# Designing a nanobody against a bacterial nucleotidyltransferase substrate binding protein-like protein

Target sequence: MSEISIEPLKLTIAALEQGLSEHEQYPQLLTVRDGVIQRFEIAMDVSRQLLIRVLKEVFFIEEASARKDTFREAAQVGLFADVEAWLGYLAARNRTSHTYDSAIADQVFAHIPSFLPDARDLYQRLLRHVA

Starting nanobody, numbered sequentially along the chain: QVQLQESGGGLVQAGGSLRLSCAASGSTISTYLMGWYRQAPGKLRELVAAIIPNGFTLYADSVKGRFTISRDNAKNTVYLQMNSLKAEDTAVYYCNALDLESGTANEYWGQGTQVTVSS

Here is the predicted structure of the unmutated complex.
Amino acid sequence: MSEISIEPLKLTIAALEQGLSEHEQYPQLLTVRDGVIQRFEIAMDVSRQLLIRVLKEVFFIEEASARKDTFREAAQVGLFADVEAWLGYLAARNRTSHTYDSAIADQVFAHIPSFLPDARDLYQRLLRHVA
Amino acid sequence: QVQLQESGGGLVQAGGSLRLSCAASGSTISTYLMGWYRQAPGKLRELVAAIIPNGFTLYADSVKGRFTISRDNAKNTVYLQMNSLKAEDTAVYYCNALDLESGTANEYWGQGTQVTVSS
């Protein structure tokens, strides 16, 4: 059990896909929207932890003190096509603690449709390094 | 350092039920993403179920509706209730803990418990 598991990311992507499908069916239900935001939060947290581990164990890059630096290092080793998009997702994730405010929830939610294909891309790139 | 100890595995007939436990020590798991993985001989390890600190749960499609992950923070323990067991559920089941709040990517594994489903 020394291999890095990327399956939590796969599962969170699948859960997010399901949540967006439910939101499409019930766009006025705030509980459905909030569920999608929670799944986005999980997917981002899982992504960050996997990046830290892959950078350290595969690329021999020690954990940076700032979360943005982890994402920048990941881009430098080819794990993202668009680092600025991922920095935007990180900013949105950091606002999820304030989504009790419906305007903030809508702002965070607006990032999620573009995040999903980028998360799938990350999963595929990680497979090439840890599978 | 977190140490994880699984229990509750065994032999069960198809259609039966089994409950796995994962007792954690060394730190509280209330802030961790907890998961159950399984691996059959010659197969890839797969995530079965996960639960985050707020109680939100995720399931693999192959077990959705049959398995339930739960957390008891007072006992520092995570459970996997497995109902309507099938032969394809036969595997070694592993508990996993991922620290989501640490700046260090700490992941911990249990030793595994065998589940065997007979026809």

All structures and binding effects here come from computational predictions, not measurements.

## 1. Positions 58 and 99

Problem: What does p.Leu58Met/p.Asp99Thr, in the binder's CDR2 and CDR3, do?

Solution: Predicted binding is weaker, and the starting design remains the baseline. Leu58 packs against target Leu11 and Thr12, and Asp99 makes a backbone hydrogen bond to target Gln49. The mutant has no reliable placement, so neither change can be singled out.

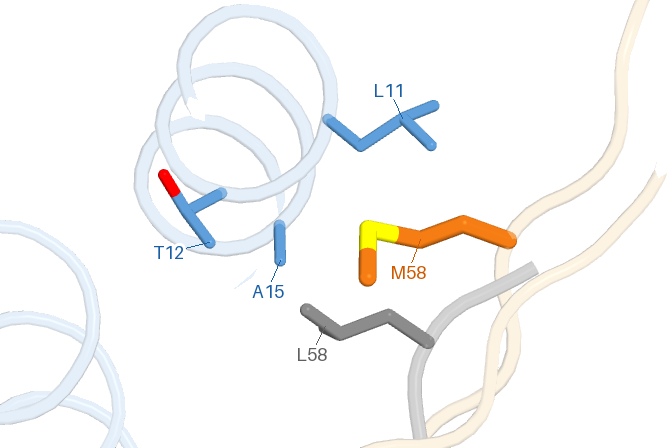
The p.Leu58Met change near target Leu11, Thr12 and Ala15, with old side chains gray, new ones orange and target residues blue. Only one of the repeated predictions is pictured each time, with dashes for its possible hydrogen bonds; the text follows the consensus of the predictions, so the two can differ.

## 2. Position 105

Problem: What follows from p.Ala105Gly in CDR3?

Solution: The predicted effect is neutral, so the baseline stays. Alanine rests on target Ile52 and Arg53, whereas glycine only grazes Gln49 and Arg53. Binder Leu100 also loses a backbone hydrogen bond to target Arg48. These contacts appear dispensable.

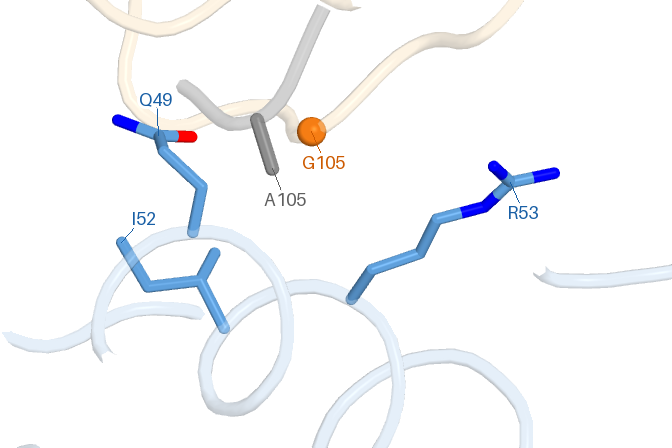
The p.Ala105Gly change beside target Gln49, Ile52 and Arg53.

## 3. Positions 100 and 103

Problem: How does CDR3 respond to p.Leu100Asn/p.Gly103Phe?

Solution: The mutant scores far below the baseline and is dropped. Leu100 packs on target Asp45, with backbone hydrogen bonds to Arg48 and Gln49, while Gly103 skims target Ile52 and Glu63. No dependable complex emerges afterward, leaving the cause unclear.

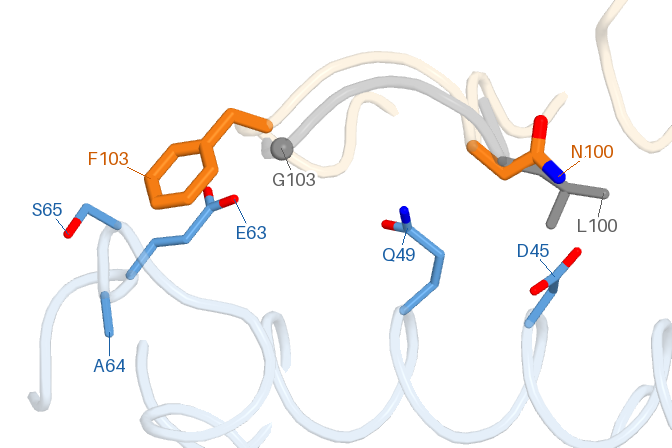
The p.Leu100Asn/p.Gly103Phe mutant laid onto the earlier pose, near target Asp45, Gln49 and Glu63.

## 4. Positions 103 and 105

Problem: What about p.Gly103Arg/p.Ala105Gly in the same loop?

Solution: Predicted binding is stronger, and both changes enter the baseline. Arg103 adds a light touch on target Arg48 to glycine's faint contacts with Ile52 and Glu63. Gly105 loosens alanine's packing on target Ile52 and Arg53. Since Gly105 alone is neutral, arginine probably matters, perhaps through attraction to Glu63, though such sparse contacts explain little.

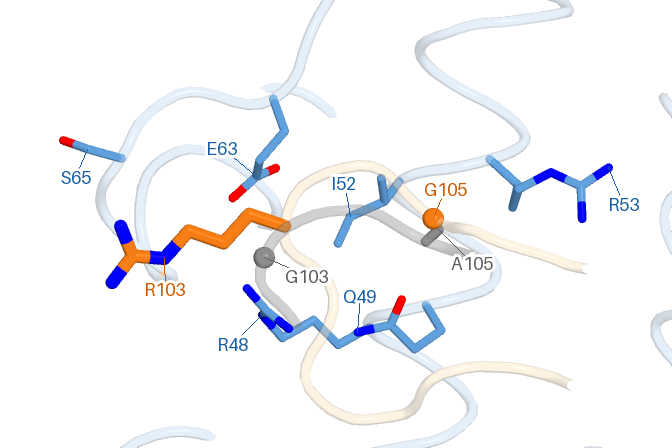
The p.Gly103Arg/p.Ala105Gly changes near target Arg48, Ile52, Arg53 and Glu63.

## 5. Position 107

Problem: What happens when p.Glu107Asn removes a CDR3 charge?

Solution: The modelled interaction gets stronger, and Asn107 is kept. Glutamate's salt bridge to target Arg53 gives way to hydrogen bonds with Arg53, Ser2 and the Glu3 backbone. Binder Gly105 and Trp109 gain hydrogen bonds to target Gln49 and Glu3, respectively, and binder Tyr37 packs on target Glu7. A neutral amide may sit more comfortably beside the target's acidic Glu3.

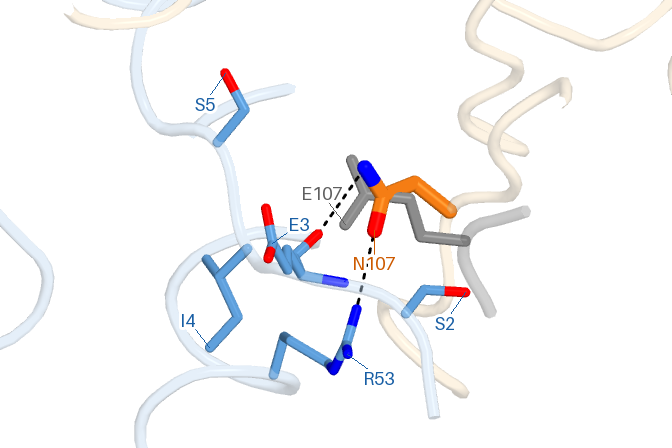
The p.Glu107Asn change beside target Ser2, Glu3 and Arg53.

## 6. Positions 52 and 54

Problem: How does p.Ile52Phe/p.Asn54Gly in CDR2 fare?

Solution: It scores above the baseline and replaces it. Binder Ile52 packs on target Ile42, while the larger phenylalanine also reaches Val46, plausibly burying more hydrophobic surface. Gly54 gives up asparagine's marginal contact with target Gln38. Binder Tyr37 and Arg103 stop packing on target Glu7 and Glu63, respectively. This mutant cannot apportion the credit.

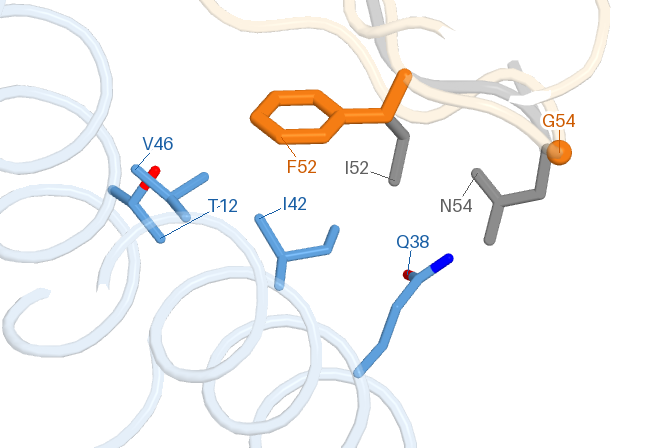
The p.Ile52Phe/p.Asn54Gly changes near target Gln38, Ile42 and Val46.

## 7. Positions 101 and 103

Problem: What is the effect of p.Glu101Leu/p.Arg103Lys in CDR3?

Solution: The predicted effect is negative, so neither is adopted. Arg103, by now hydrogen-bonded to the backbone of target Ala64 and Ser65, becomes a lysine salt-bridged to Glu63. Glu101 brushes target Arg48 and Gln49, and leucine only Gln49. The binder also shifts. Lysine has fewer hydrogen-bond donors than arginine, but either change could be responsible.

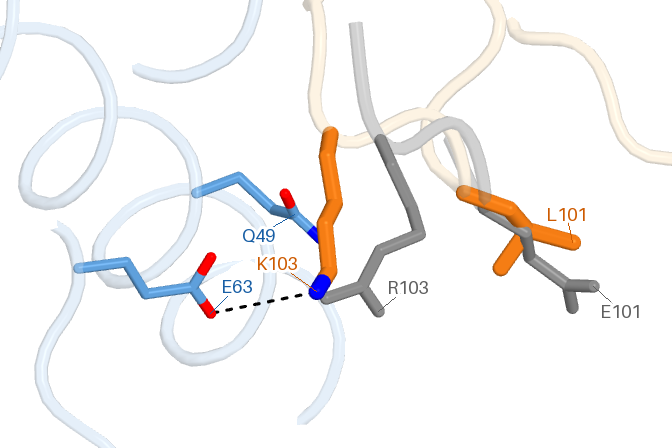
The p.Glu101Leu/p.Arg103Lys changes near target Gln49 and Glu63, with the old binder laid onto the new pose.

## 8. Positions 33 and 56

Problem: What comes of p.Leu33Phe/p.Phe56Gln, spanning CDR1 and CDR2?

Solution: Predicted binding is much weaker, and the baseline stands. The binder docks differently, with position 33 moving from target Pro8 to Ile42. Phe56 covers target Gln38, Arg39 and Ile42, but Gln56 merely skims Glu7 and Pro8. Losing that broad aromatic face may unseat CDR2.

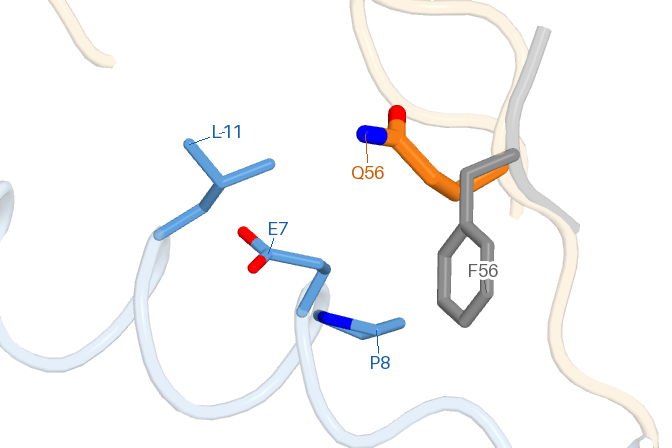
The p.Phe56Gln change near target Glu7, Pro8 and Leu11, with the old binder laid onto the new pose.

## 9. Positions 101 and 106

Problem: What if p.Glu101Arg/p.Asn106Asp rearranges the charges of CDR3?

Solution: The modelled interaction gets much weaker, and both are discarded. Asp106 turns asparagine's slight contact with target Lys56 into a salt bridge, but binder Gly105 loses its backbone hydrogen bond to target Gln49. Arg101 grazes only Gln49, losing glutamate's touch on target Arg48. Repulsion from Arg48 is possible, though neither change is isolated.

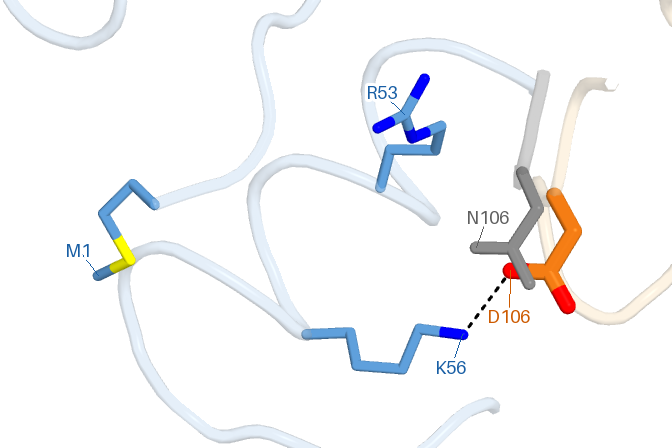
The p.Asn106Asp change near target Met1, Arg53 and Lys56.

## 10. Position 52

Problem: What does the CDR2 reversion p.Phe52Ile do?

Solution: The mutant scores below the baseline, so Phe52 stays. Isoleucine keeps target Ile42 but misses Val46. Binder Phe56 trades target Ile42 for Ala15, and binder Leu47 loses a backbone hydrogen bond to target Glu7. This isolates a benefit of phenylalanine, probably fuller coverage of the hydrophobic patch.

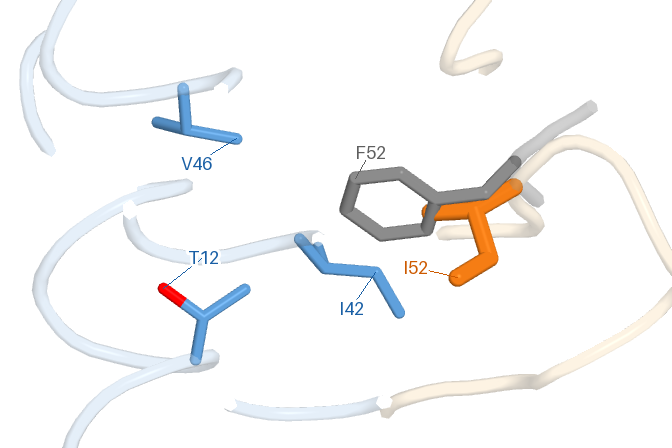
The p.Phe52Ile change beside target Thr12, Ile42 and Val46.

## 11. Position 33

Problem: How does a smaller CDR1 side chain, p.Leu33Val, perform?

Solution: The predicted effect is strongly negative, and Leu33 is retained. Leucine packs on target Pro8, whereas the valine mutant cannot be placed with confidence. The shorter, beta-branched side chain may lack the necessary reach.

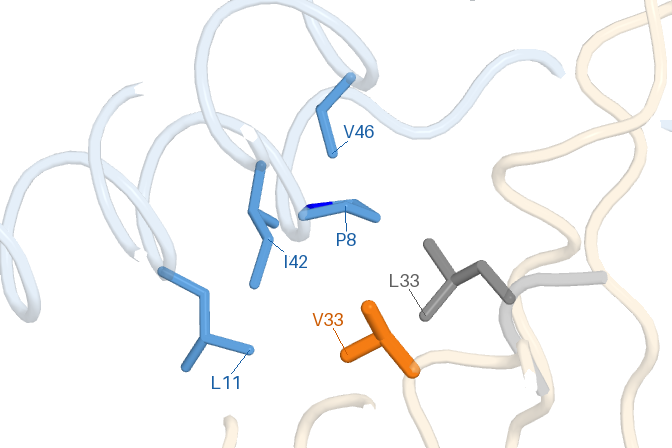
The p.Leu33Val change near target Pro8, Leu11, Ile42 and Val46.

## 12. Position 33

Problem: And a larger one, p.Leu33Phe?

Solution: Predicted binding is essentially unchanged, as is the baseline. Phenylalanine packs on target Pro8 just as leucine does, consistent with a need for reach. That points to Gln56 as the likely liability in mutant 8.

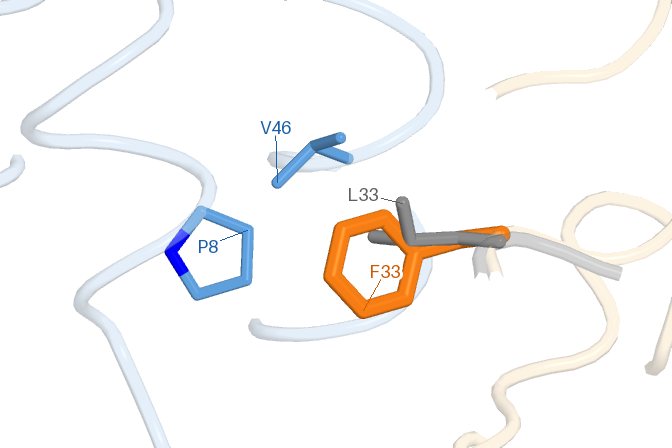
The p.Leu33Phe change beside target Pro8 and Val46.

## 13. Position 98

Problem: What does p.Leu98Trp do in CDR3?

Solution: The modelled interaction gets stronger, and Trp98 joins the baseline. Leucine packs only on target Gln49. Tryptophan hydrogen-bonds to it and packs on Ser5, Pro8 and Leu50, a mixed surface that seems to suit a large ring carrying a polar NH. The binder shifts, bringing its Leu33 and Phe52 onto target Leu11, while its Tyr37 moves from target Ser5 to Glu7.

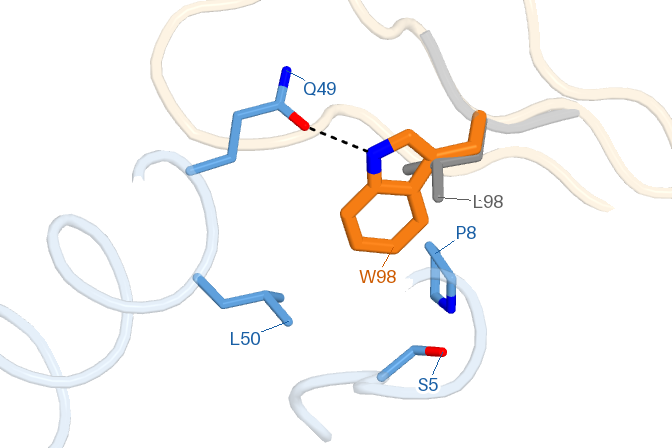
The p.Leu98Trp change among target Ser5, Pro8, Gln49 and Leu50, with the old binder laid onto the new pose.

## 14. Position 101

Problem: How does p.Glu101Met in CDR3 compare?

Solution: Predicted binding is weaker, so Glu101 remains. Both residues just brush target Gln49, so direct contacts do not explain the result. Elsewhere, binder Leu47 and Phe52 lose packing on target Leu11 and Ile42, respectively, although binder Phe56 picks up Ile42 and new hydrogen bonds form.

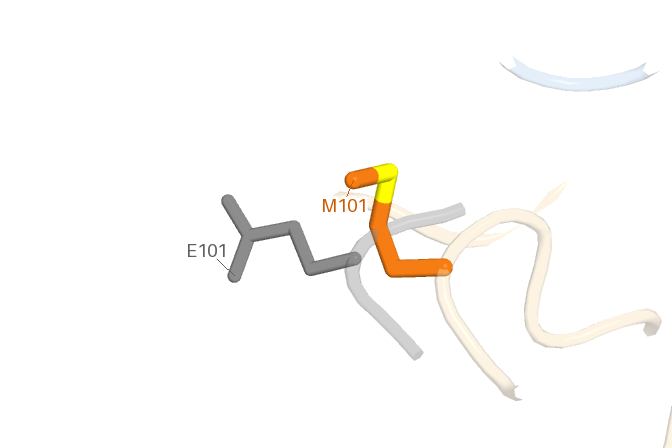
The p.Glu101Met change, with no target residue close enough to draw.

## 15. Positions 33 and 58

Problem: What results from p.Leu33Phe/p.Leu58Asn in CDR1 and CDR2?

Solution: The mutant scores far below the baseline and is set aside. Leu33 packs on target Pro8 and Leu11, and Leu58 on target Leu11, Ala14 and Ala15, but the mutant finds no convincing pose. Polar asparagine on that nonpolar patch is the likelier cause, although Phe33 was tested alone only before Trp98 arrived.

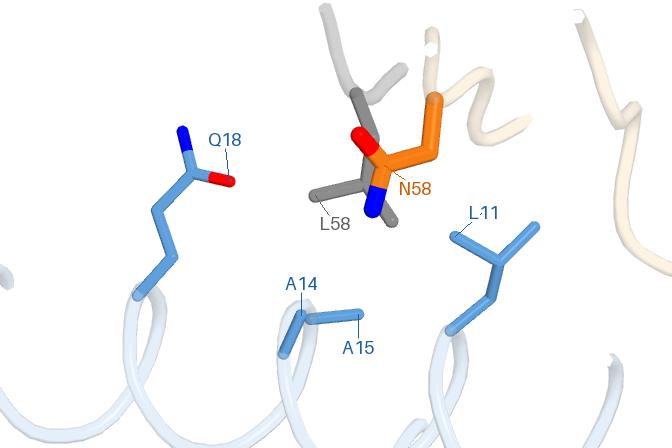
The p.Leu58Asn change near target Leu11, Ala14, Ala15 and Gln18.

## 16. Position 100

Problem: What does p.Leu100Thr in CDR3 bring?

Solution: The mutant scores about level with the baseline, which keeps Leu100. Threonine preserves the backbone hydrogen bond to target Gln49 but loses leucine's packing on Ile42. Binder Pro53 takes up that contact, perhaps compensating.

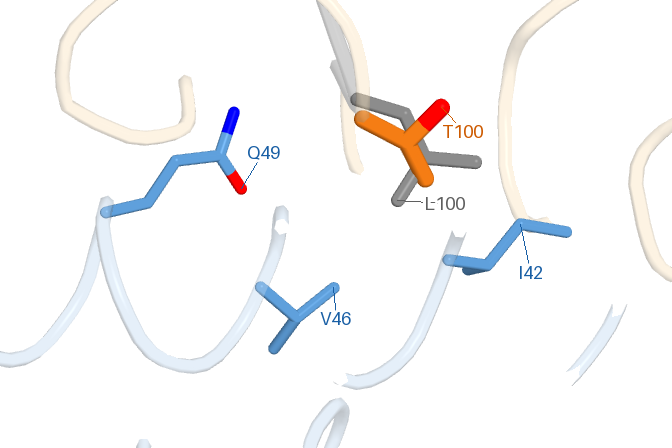
The p.Leu100Thr change beside target Ile42, Val46 and Gln49.

## What the predictions favor

The best design is mutant 13, carrying p.Ile52Phe/p.Asn54Gly/p.Leu98Trp/p.Gly103Arg/p.Ala105Gly/p.Glu107Asn. Its predicted binding is much stronger than the starting design's, with a confidently modelled interface.

Final sequence: QVQLQESGGGLVQAGGSLRLSCAASGSTISTYLMGWYRQAPGKLRELVAAIFPGGFTLYADSVKGRFTISRDNAKNTVYLQMNSLKAEDTAVYYCNAWDLESRTGNNYWGQGTQVTVSS

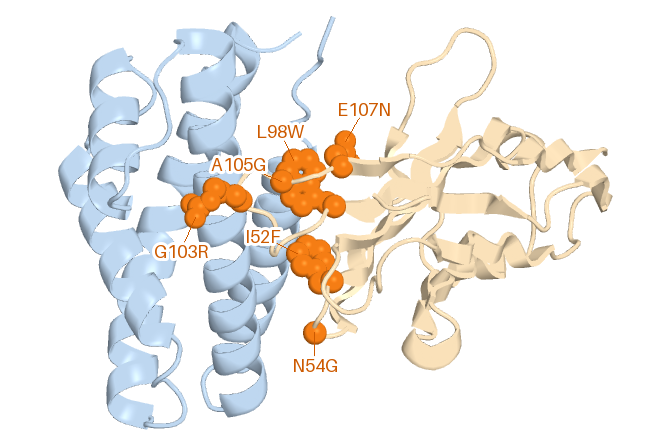
The final complex, with the target pale blue, the binder pale orange and side chains that differ from the start as orange spheres.

The predictions favor sizeable hydrophobic side chains against the target's helices. Binder Phe52 covers target Leu11, Thr12, Ala15 and Ile42, flanked by binder Phe56 and Leu58. Binder position 33 suits leucine, or apparently phenylalanine, against target Pro8. Binder Trp98 combines packing on target Pro8 and Leu50 with a hydrogen bond to Gln49.

CDR3 supplies the polar contacts. Binder residues 99, 100 and 102 make backbone hydrogen bonds to target Gln49, and 104 and 105 to target Arg53. The models favor binder Arg103, salt-bridged to target Glu63, and asparagine over glutamate at binder position 107.

They argue against valine at binder position 33, isoleucine at 52 and, less directly, polar residues at 56 and 58. Every mutant replacing binder Glu101 scores lower, despite its scant contacts. Finally, avoid adding salt bridges at the expense of hydrogen bonds: both mutants making that trade, each with a change at 101 too, have weaker predicted binding.